# Editing a minibinder against a Psychrobacter PrtN family protein

A tryptophan, with its broad aromatic face and hydrogen-bonding ring nitrogen, is the most distinctive residue of this site. It sits among charged and hydrophobic side chains on a pyocin activator PrtN family protein from Psychrobacter, possibly represented here by a single domain. All structures and binding changes below were computed from modelled interfaces, and none was measured.

Target sequence: MTDTNTESILIERYQYNPLIPLKLVADDYLPEIKWETLKERARKQDLPFPVVIGGSKNRSTYHVNVKSLARWIDKVSADADKDHLSMQA

Starting design: MSDEERAALRAFLEENLARYERNHRKVQAKVAELAAAGLPGSEEGLDNQQPDRDYAQVIRLTRERIRSL

Backbone model:
Amino acid sequence: MTDTNTESILIERYQYNPLIPLKLVADDYLPEIKWETLKERARKQDLPFPVVIGGSKNRSTYHVNVKSLARWIDKVSADADKDHLSMQA
Amino acid sequence: MSDEERAALRAFLEENLARYERNHRKVQAKVAELAAAGLPGSEEGLDNQQPDRDYAQVIRLTRERIRSL
Repeated sequence: MTDTNTESILIERYQYNPLIPLKLVADDYLPEIKWETLKERARKQDLPFPVVIGGSKNRSTYHVNVKSLARWIDKVSADADKDHLSMQA
Repeated sequence: MSDEERAALRAFLEENLARYERNHRKVQAKVAELAAAGLPGSEEGLDNQQPDRDYAQVIRLTRERIRSL
């Protein structure tokens, strides 16, 4: 799988924004996790991709780099392929 | 860009827009629920204001791109 395809799709999906607001990413890829929990995990770097934290002390912002998101998507796809092949044996 | 390519891109962007609008409505419903419960300034109420703005921005950008096709 070429990295260009996944990243290119994500760039089009998120309107050429290389730093995507975490909530948008999470609603698309981690819909089961509530926003409060996402923020807690982001501060601990405990999500499956790095989160860029910025903003002020009173209003933190959370973003995901498009390249990091693409790498994670490719990894989970590869892991699923391995699981699928294992079950075929 | 060919007419076929333009139509495919429009369809892709319209599907994105519909998804963002559905998700935005869920965020807006949560904000309204908290306001009705008297909690808009609470930690949970404030937590949901940033997603509301993030969806509003991506929706605006997606609509602008569709209009420019």

The 69-residue binder met the target with two helices. Helix 1 lay against the target's E12, R13 and D28, while helix 2 ran from the target's W35 and K39, past L24, to Q15. In each round, a script edited the running best, initially the starting design.

## Round 1: E44→H

E44→H was predicted to bind far more weakly. The binder's E44, in helix 2, had been near the target's E36, so histidine might have relieved a repulsion. Yet the variant could not be placed reliably on the target, a result the contacts did not explain.

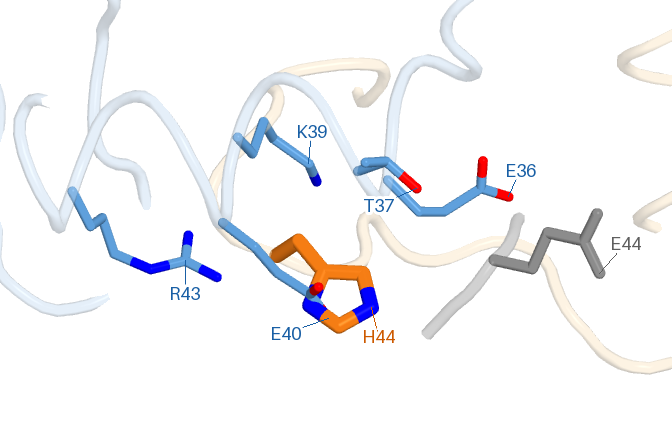
E44→H overlaid on the earlier pose near target E36, K39 and E40, with the old side chain gray, the new one orange and target residues blue. Dashes in these pictures mark polar contacts in a single prediction; only those that persist from model to model count as bonds in the text.

## Round 2: Y20→M

With Y20→M, the modelled interface deteriorated sharply. The tyrosine, in helix 1, had hydrogen-bonded to the backbone of the target's R13, and without it no convincing complex emerged. Flexible methionine has neither the hydroxyl nor the ring, and this round could not tell which loss mattered.

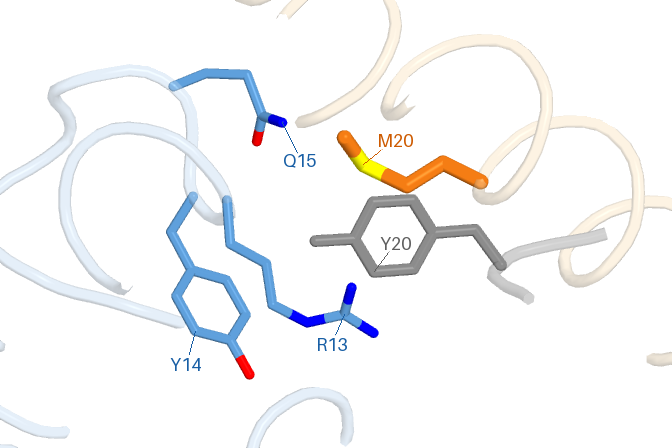
Y20→M beside target R13, Y14 and Q15.

## Round 3: D47→E

D47→E was computed to be highly unfavorable. From helix 2, the aspartate had formed a salt bridge with the target's K39 and a backbone hydrogen bond to W35, despite the nearby acid E36. Glutamate kept the charge but left the binding mode uncertain. Its extra methylene may have carried the carboxylate out of position.

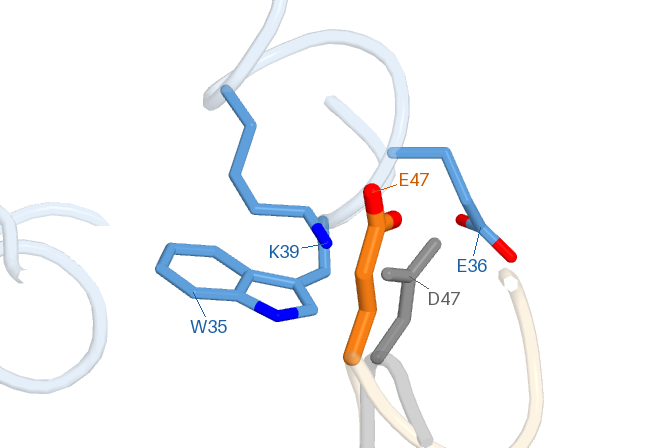
D47→E overlaid on the earlier pose near target W35, E36 and K39.

## Round 4: N16→D/Y55→K

The calculation strongly disfavored N16→D/Y55→K and found no dependable placement for it. In helix 1, N16 had rested against the target's R13 and hydrogen-bonded to its backbone. In helix 2, Y55 had covered the target's L24 and hydrogen-bonded to D27. Aspartate lacks the amide's donor group and lysine lacks a ring, so either edit could have been responsible.

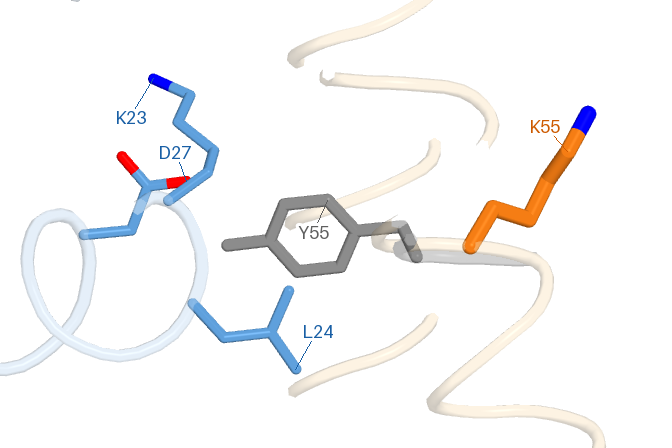
Y55→K overlaid on the earlier pose near target K23, L24 and D27.

## Round 5: D47→E/R53→K

D47→E/R53→K was expected to be a much weaker binder. The binder's R53, in helix 2, had sat near the target's R59, and lysine preserved that like charge. The complex was again poorly defined, but D47→E alone had already done as much, so little was learned about the lysine.

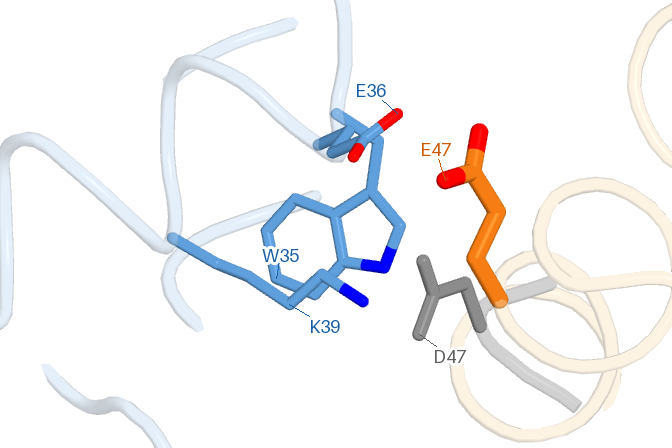
D47→E near target W35, E36 and K39.

## Round 6: Q50→M/R65→A

Predicted binding fell steeply with Q50→M/R65→A, both in helix 2. Q50 had only grazed the target's S60, T61 and Y62, whereas R65 had formed a salt bridge with the target's E12. Alanine cannot make that bridge, but with both positions changed and no trustworthy pose, the cause stayed open.

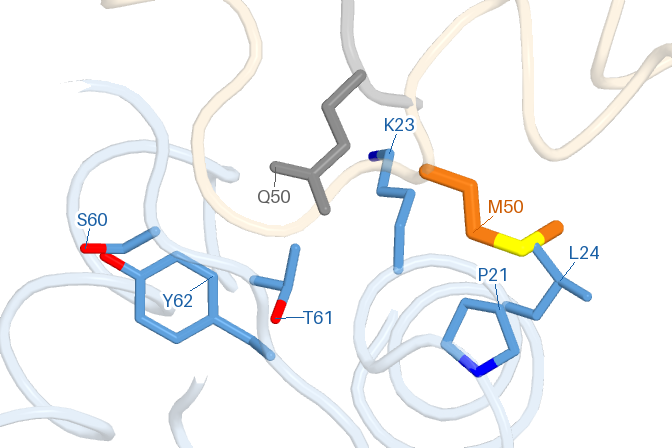
Q50→M overlaid on the earlier pose near target S60, T61 and Y62.

## Round 7: R53→I

R53→I was computed to be markedly unfavorable, and its docking was uncertain. Isoleucine removed the like charge facing the target's R59, so the contacts offered no explanation. As in round 1, eliminating an apparent repulsion did not help, and the starting design remained the running best.

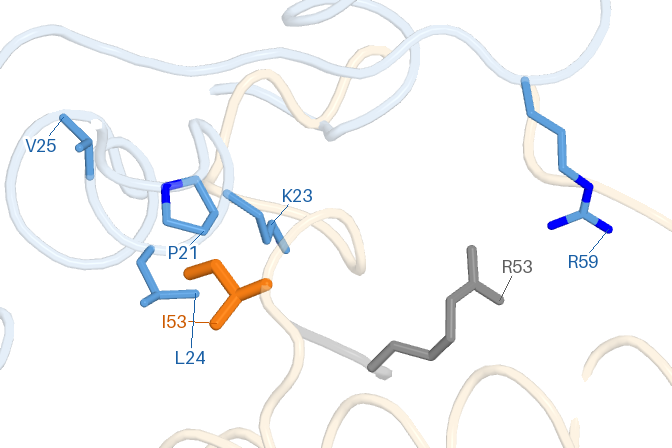
R53→I overlaid on the earlier pose near target P21, K23 and R59.

## Round 8: Y20→F/V58→T

Y20→F/V58→T was predicted to bind more tightly and became the running best. The binder's F20 gave up tyrosine's hydrogen bond to the target's R13 backbone and settled against the target's Y14. In helix 2, T58 kept valine's contact with the target's L24, offering a similar shape with a hydroxyl. Neither edit could claim the gain alone, but comparison with round 2 suggested that the ring at position 20 mattered more than its hydrogen bond.

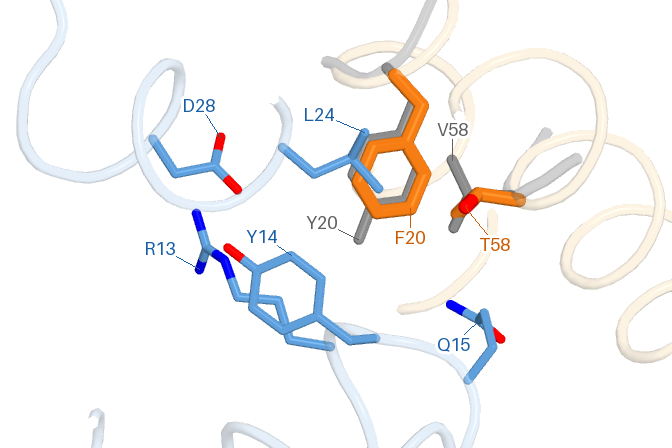
Y20→F/V58→T among target R13, Y14, Q15, L24 and D28.

## Round 9: Q50→E

Q50→E made the modelled interface far worse, leaving no reliable pose. The glutamine had only brushed the target's S60 and T61, too little to explain the result. An acid may have been unwelcome here, or the amide may have served the binder's own structure.

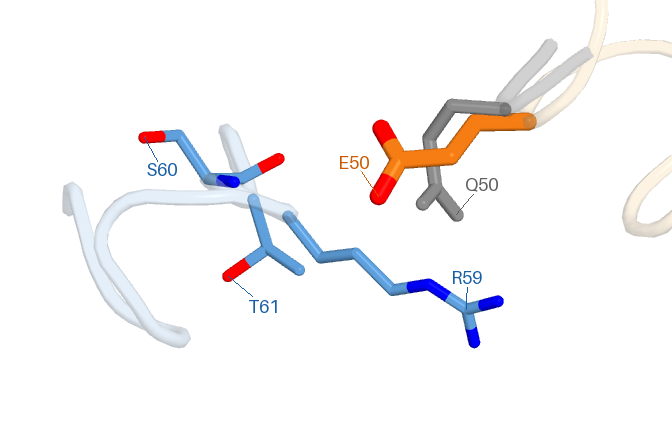
Q50→E overlaid on the earlier pose near target R59, S60 and T61.

## Round 10: R19→P/E44→V

R19→P/E44→V was heavily disfavored by the calculation, with no settled binding mode. In helix 1, R19 had lain against the target's R13, despite their like charges, and formed a salt bridge with D28. Proline cannot make that bridge and tends to break helices. Valine removed the acid near the target's E36, as histidine had in round 1, so both edits were suspect.

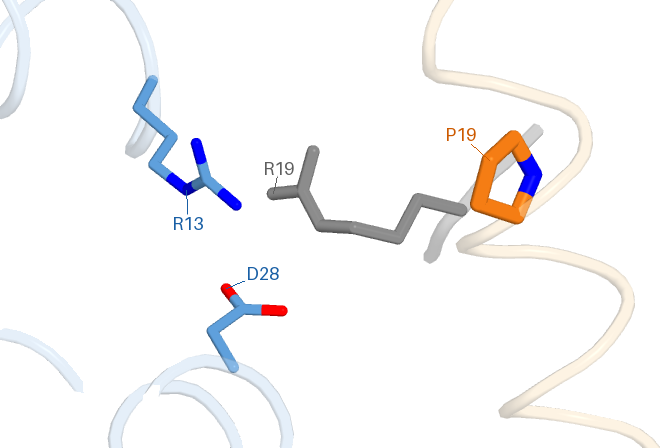
R19→P overlaid on the earlier pose near target R13 and D28.

## Round 11: R19→E/P51→Y

R19→E/P51→Y was expected to bind much more weakly, and it docked differently. Position 19 left the target's R13 and D28, and the new glutamate instead hydrogen-bonded to the target's S68 and paired with R71. Position 51, in helix 2, left the target's K23 and W35 for P18 and L19. Reversing the charge opposite D28 plausibly disrupted the original arrangement, though the tyrosine may have contributed.

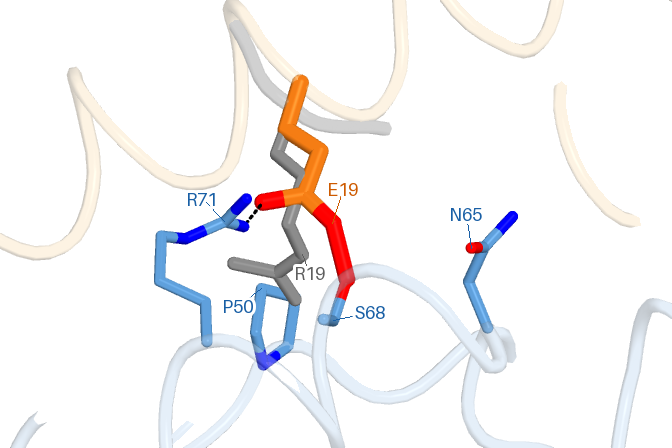
R19→E near target P50, N65, S68 and R71, with the old binder overlaid on the new pose.

## Round 12: P51→F

The modelled interface improved with P51→F, which was carried forward. Like proline, phenylalanine lay against the target's K23 and W35, but its larger face probably covered the lysine's aliphatic stem and the indole better. It may also have steadied helix 2.

Nearby, the binder's E43 gained a salt bridge with the target's K39, L46 reached the target's R59, and D47 gained a hydrogen bond to W35. Farther along, the binder's T62 and R65 lost hydrogen bonds to the target's Q15, and R65 lost contact with Y16.

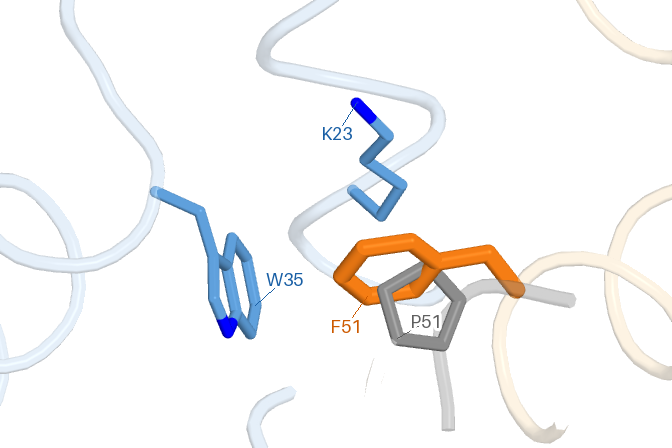
P51→F beside target K23 and W35.

## Round 13: R19→K/E43→D

R19→K/E43→D was computed to be favorable and became the running best. K19 kept the salt bridge with the target's D28, though with less close packing, and stayed near R13. In helix 2, E43 had paired with the target's K39 while lying near E36, whereas the shorter D43 avoided that acid and paired with the target's R59. The binder's Q57 also gained a hydrogen bond to the target's Y16. Better charge placement was a plausible reason, but neither edit was tested alone.

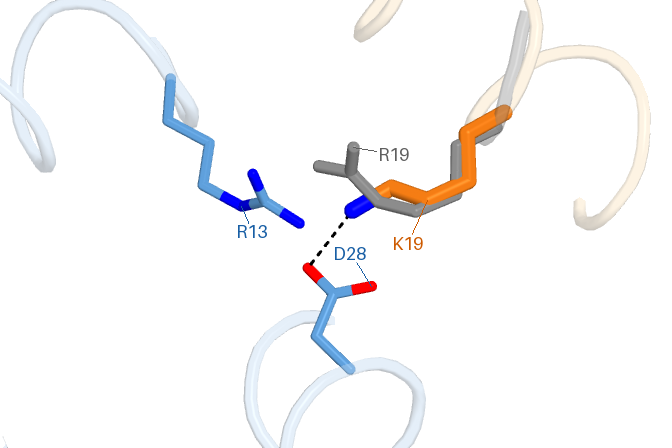
R19→K beside target R13 and D28.

## Round 14: F12→I/F20→L

F12→I/F20→L was predicted to bind far more weakly. In helix 1, F12 had spread across the target's I9, E12 and R13, while isoleucine only skimmed E12. F20 had lain against the target's R13 and Y14, while leucine made just a glancing contact with L24. The binder's N16 regained its hydrogen bond to the R13 backbone, but Q57 lost its bond to the target's Y16. The smaller side chains apparently could not fill the space left by the rings, although their separate costs were unknown.

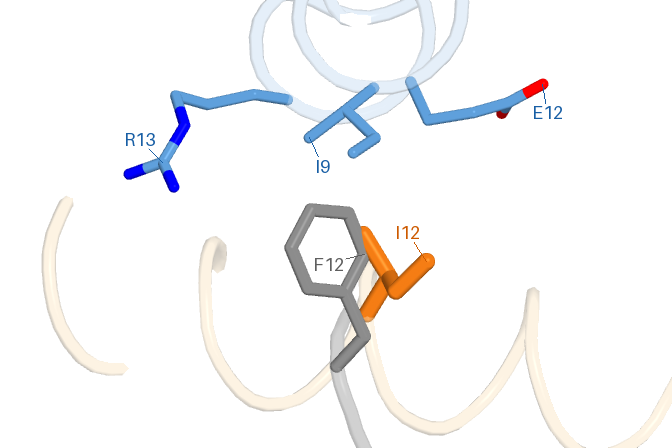
F12→I beside target I9, E12 and R13.

## Round 15: F51→Q

The modelled interface deteriorated greatly with F51→Q, and the binder's position became uncertain. Phenylalanine had given the target's K23 and W35 a rigid, nonpolar surface, which flexible, polar glutamine presumably could not supply.

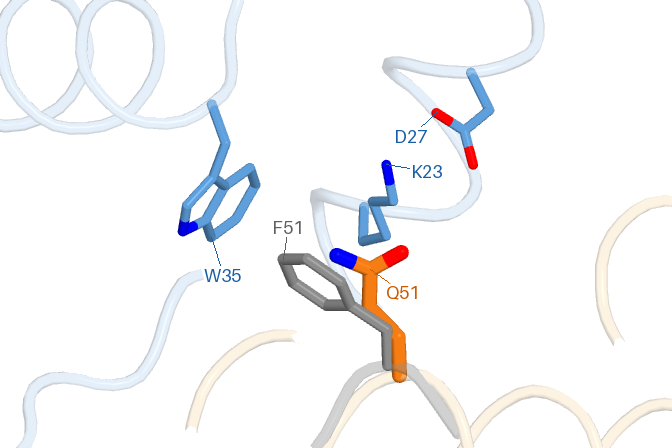
F51→Q overlaid on the earlier pose near target K23, D27 and W35.

## Round 16: E5→D/Y55→H

E5→D/Y55→H was strongly disfavored by the calculation and yielded no credible complex. E5, in helix 1, had made no lasting target contact, which made position 55 the likelier cause. Histidine may have been too short both to cover the target's L24 and to reach D27, though aspartate could also have weakened helix 1.

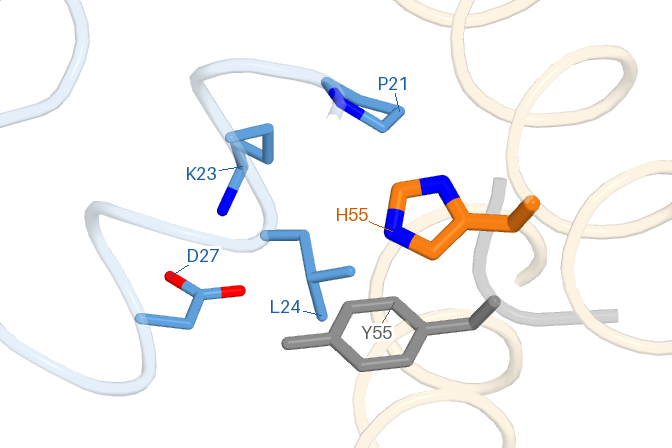
Y55→H near target P21, K23, L24 and D27.

## Round 17: L9→F/F51→L

L9→F/F51→L was expected to be a far weaker binder and could not be docked with confidence. L9, in helix 1, had touched the target's E12, where phenylalanine may have been too bulky. Leucine at position 51 offered the target's K23 and W35 no ring, unlike proline or phenylalanine. The two effects could not be separated.

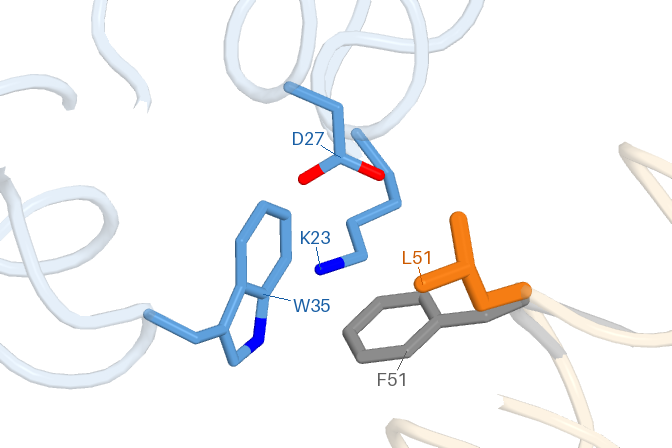
F51→L overlaid on the earlier pose near target K23, D27 and W35.

## Round 18: D47→I

D47→I was computed to be very unfavorable, with no well-defined pose. By now the aspartate lay against the target's W35, hydrogen-bonded to it, and formed salt bridges with K39 and R59. Isoleucine ended the repulsion with the target's E36 but could make none of those side-chain polar interactions. Together with round 3, this suggested that both charge and length mattered.

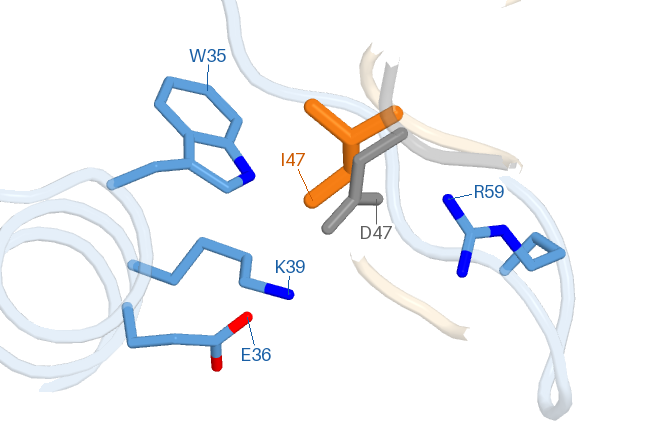
D47→I overlaid on the earlier pose near target W35, E36, K39 and R59.

## The final design

The best design overall came from round 13 and carried R19→K/Y20→F/E43→D/P51→F/V58→T. It was predicted to bind far more tightly than the start, with a confidently modelled interface in which T58 also hydrogen-bonded to the backbone of the target's Y14.

Final design: MSDEERAALRAFLEENLAKFERNHRKVQAKVAELAAAGLPGSDEGLDNQQFDRDYAQTIRLTRERIRSL

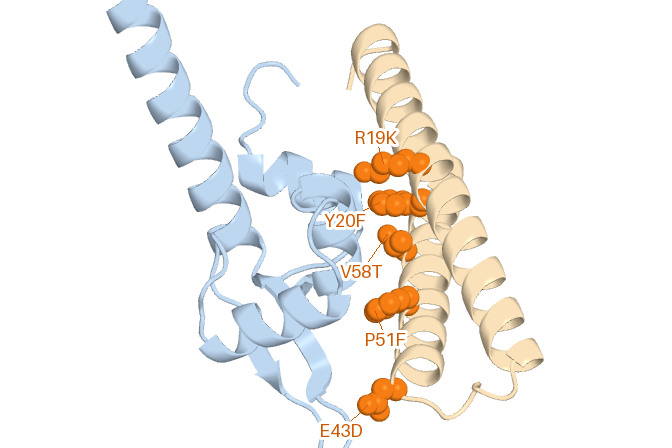
The whole final complex, with the target pale blue, the binder pale orange and side chains that differ from the start as orange spheres.

## What this target wants from a binder

The predictions favored rings over the target's nonpolar surfaces: the binder's F51 against K23 and W35, F20 against R13 and Y14, F12 across I9, E12 and R13, and Y55 over L24 with a hydrogen bond to D27. The evidence was most direct at position 51, since positions 12 and 55 changed only alongside other edits.

They also favored well-placed charges, most clearly a short acid at binder position 47, next to the target's W35, K39 and R59. The best design added D43 facing the target's R59, K19 facing D28 and R65 facing E12, with the small T58 between L24 and the Y14 backbone.

The calculation argued against trading the rings for aliphatic or polar side chains, lengthening or neutralizing D47, and placing an acid or proline at position 19, though that position never changed alone. It also disfavored every replacement tried for the binder's E44, Q50 and R53, so a faint contact or an apparent repulsion was a poor sign that a residue could be changed freely.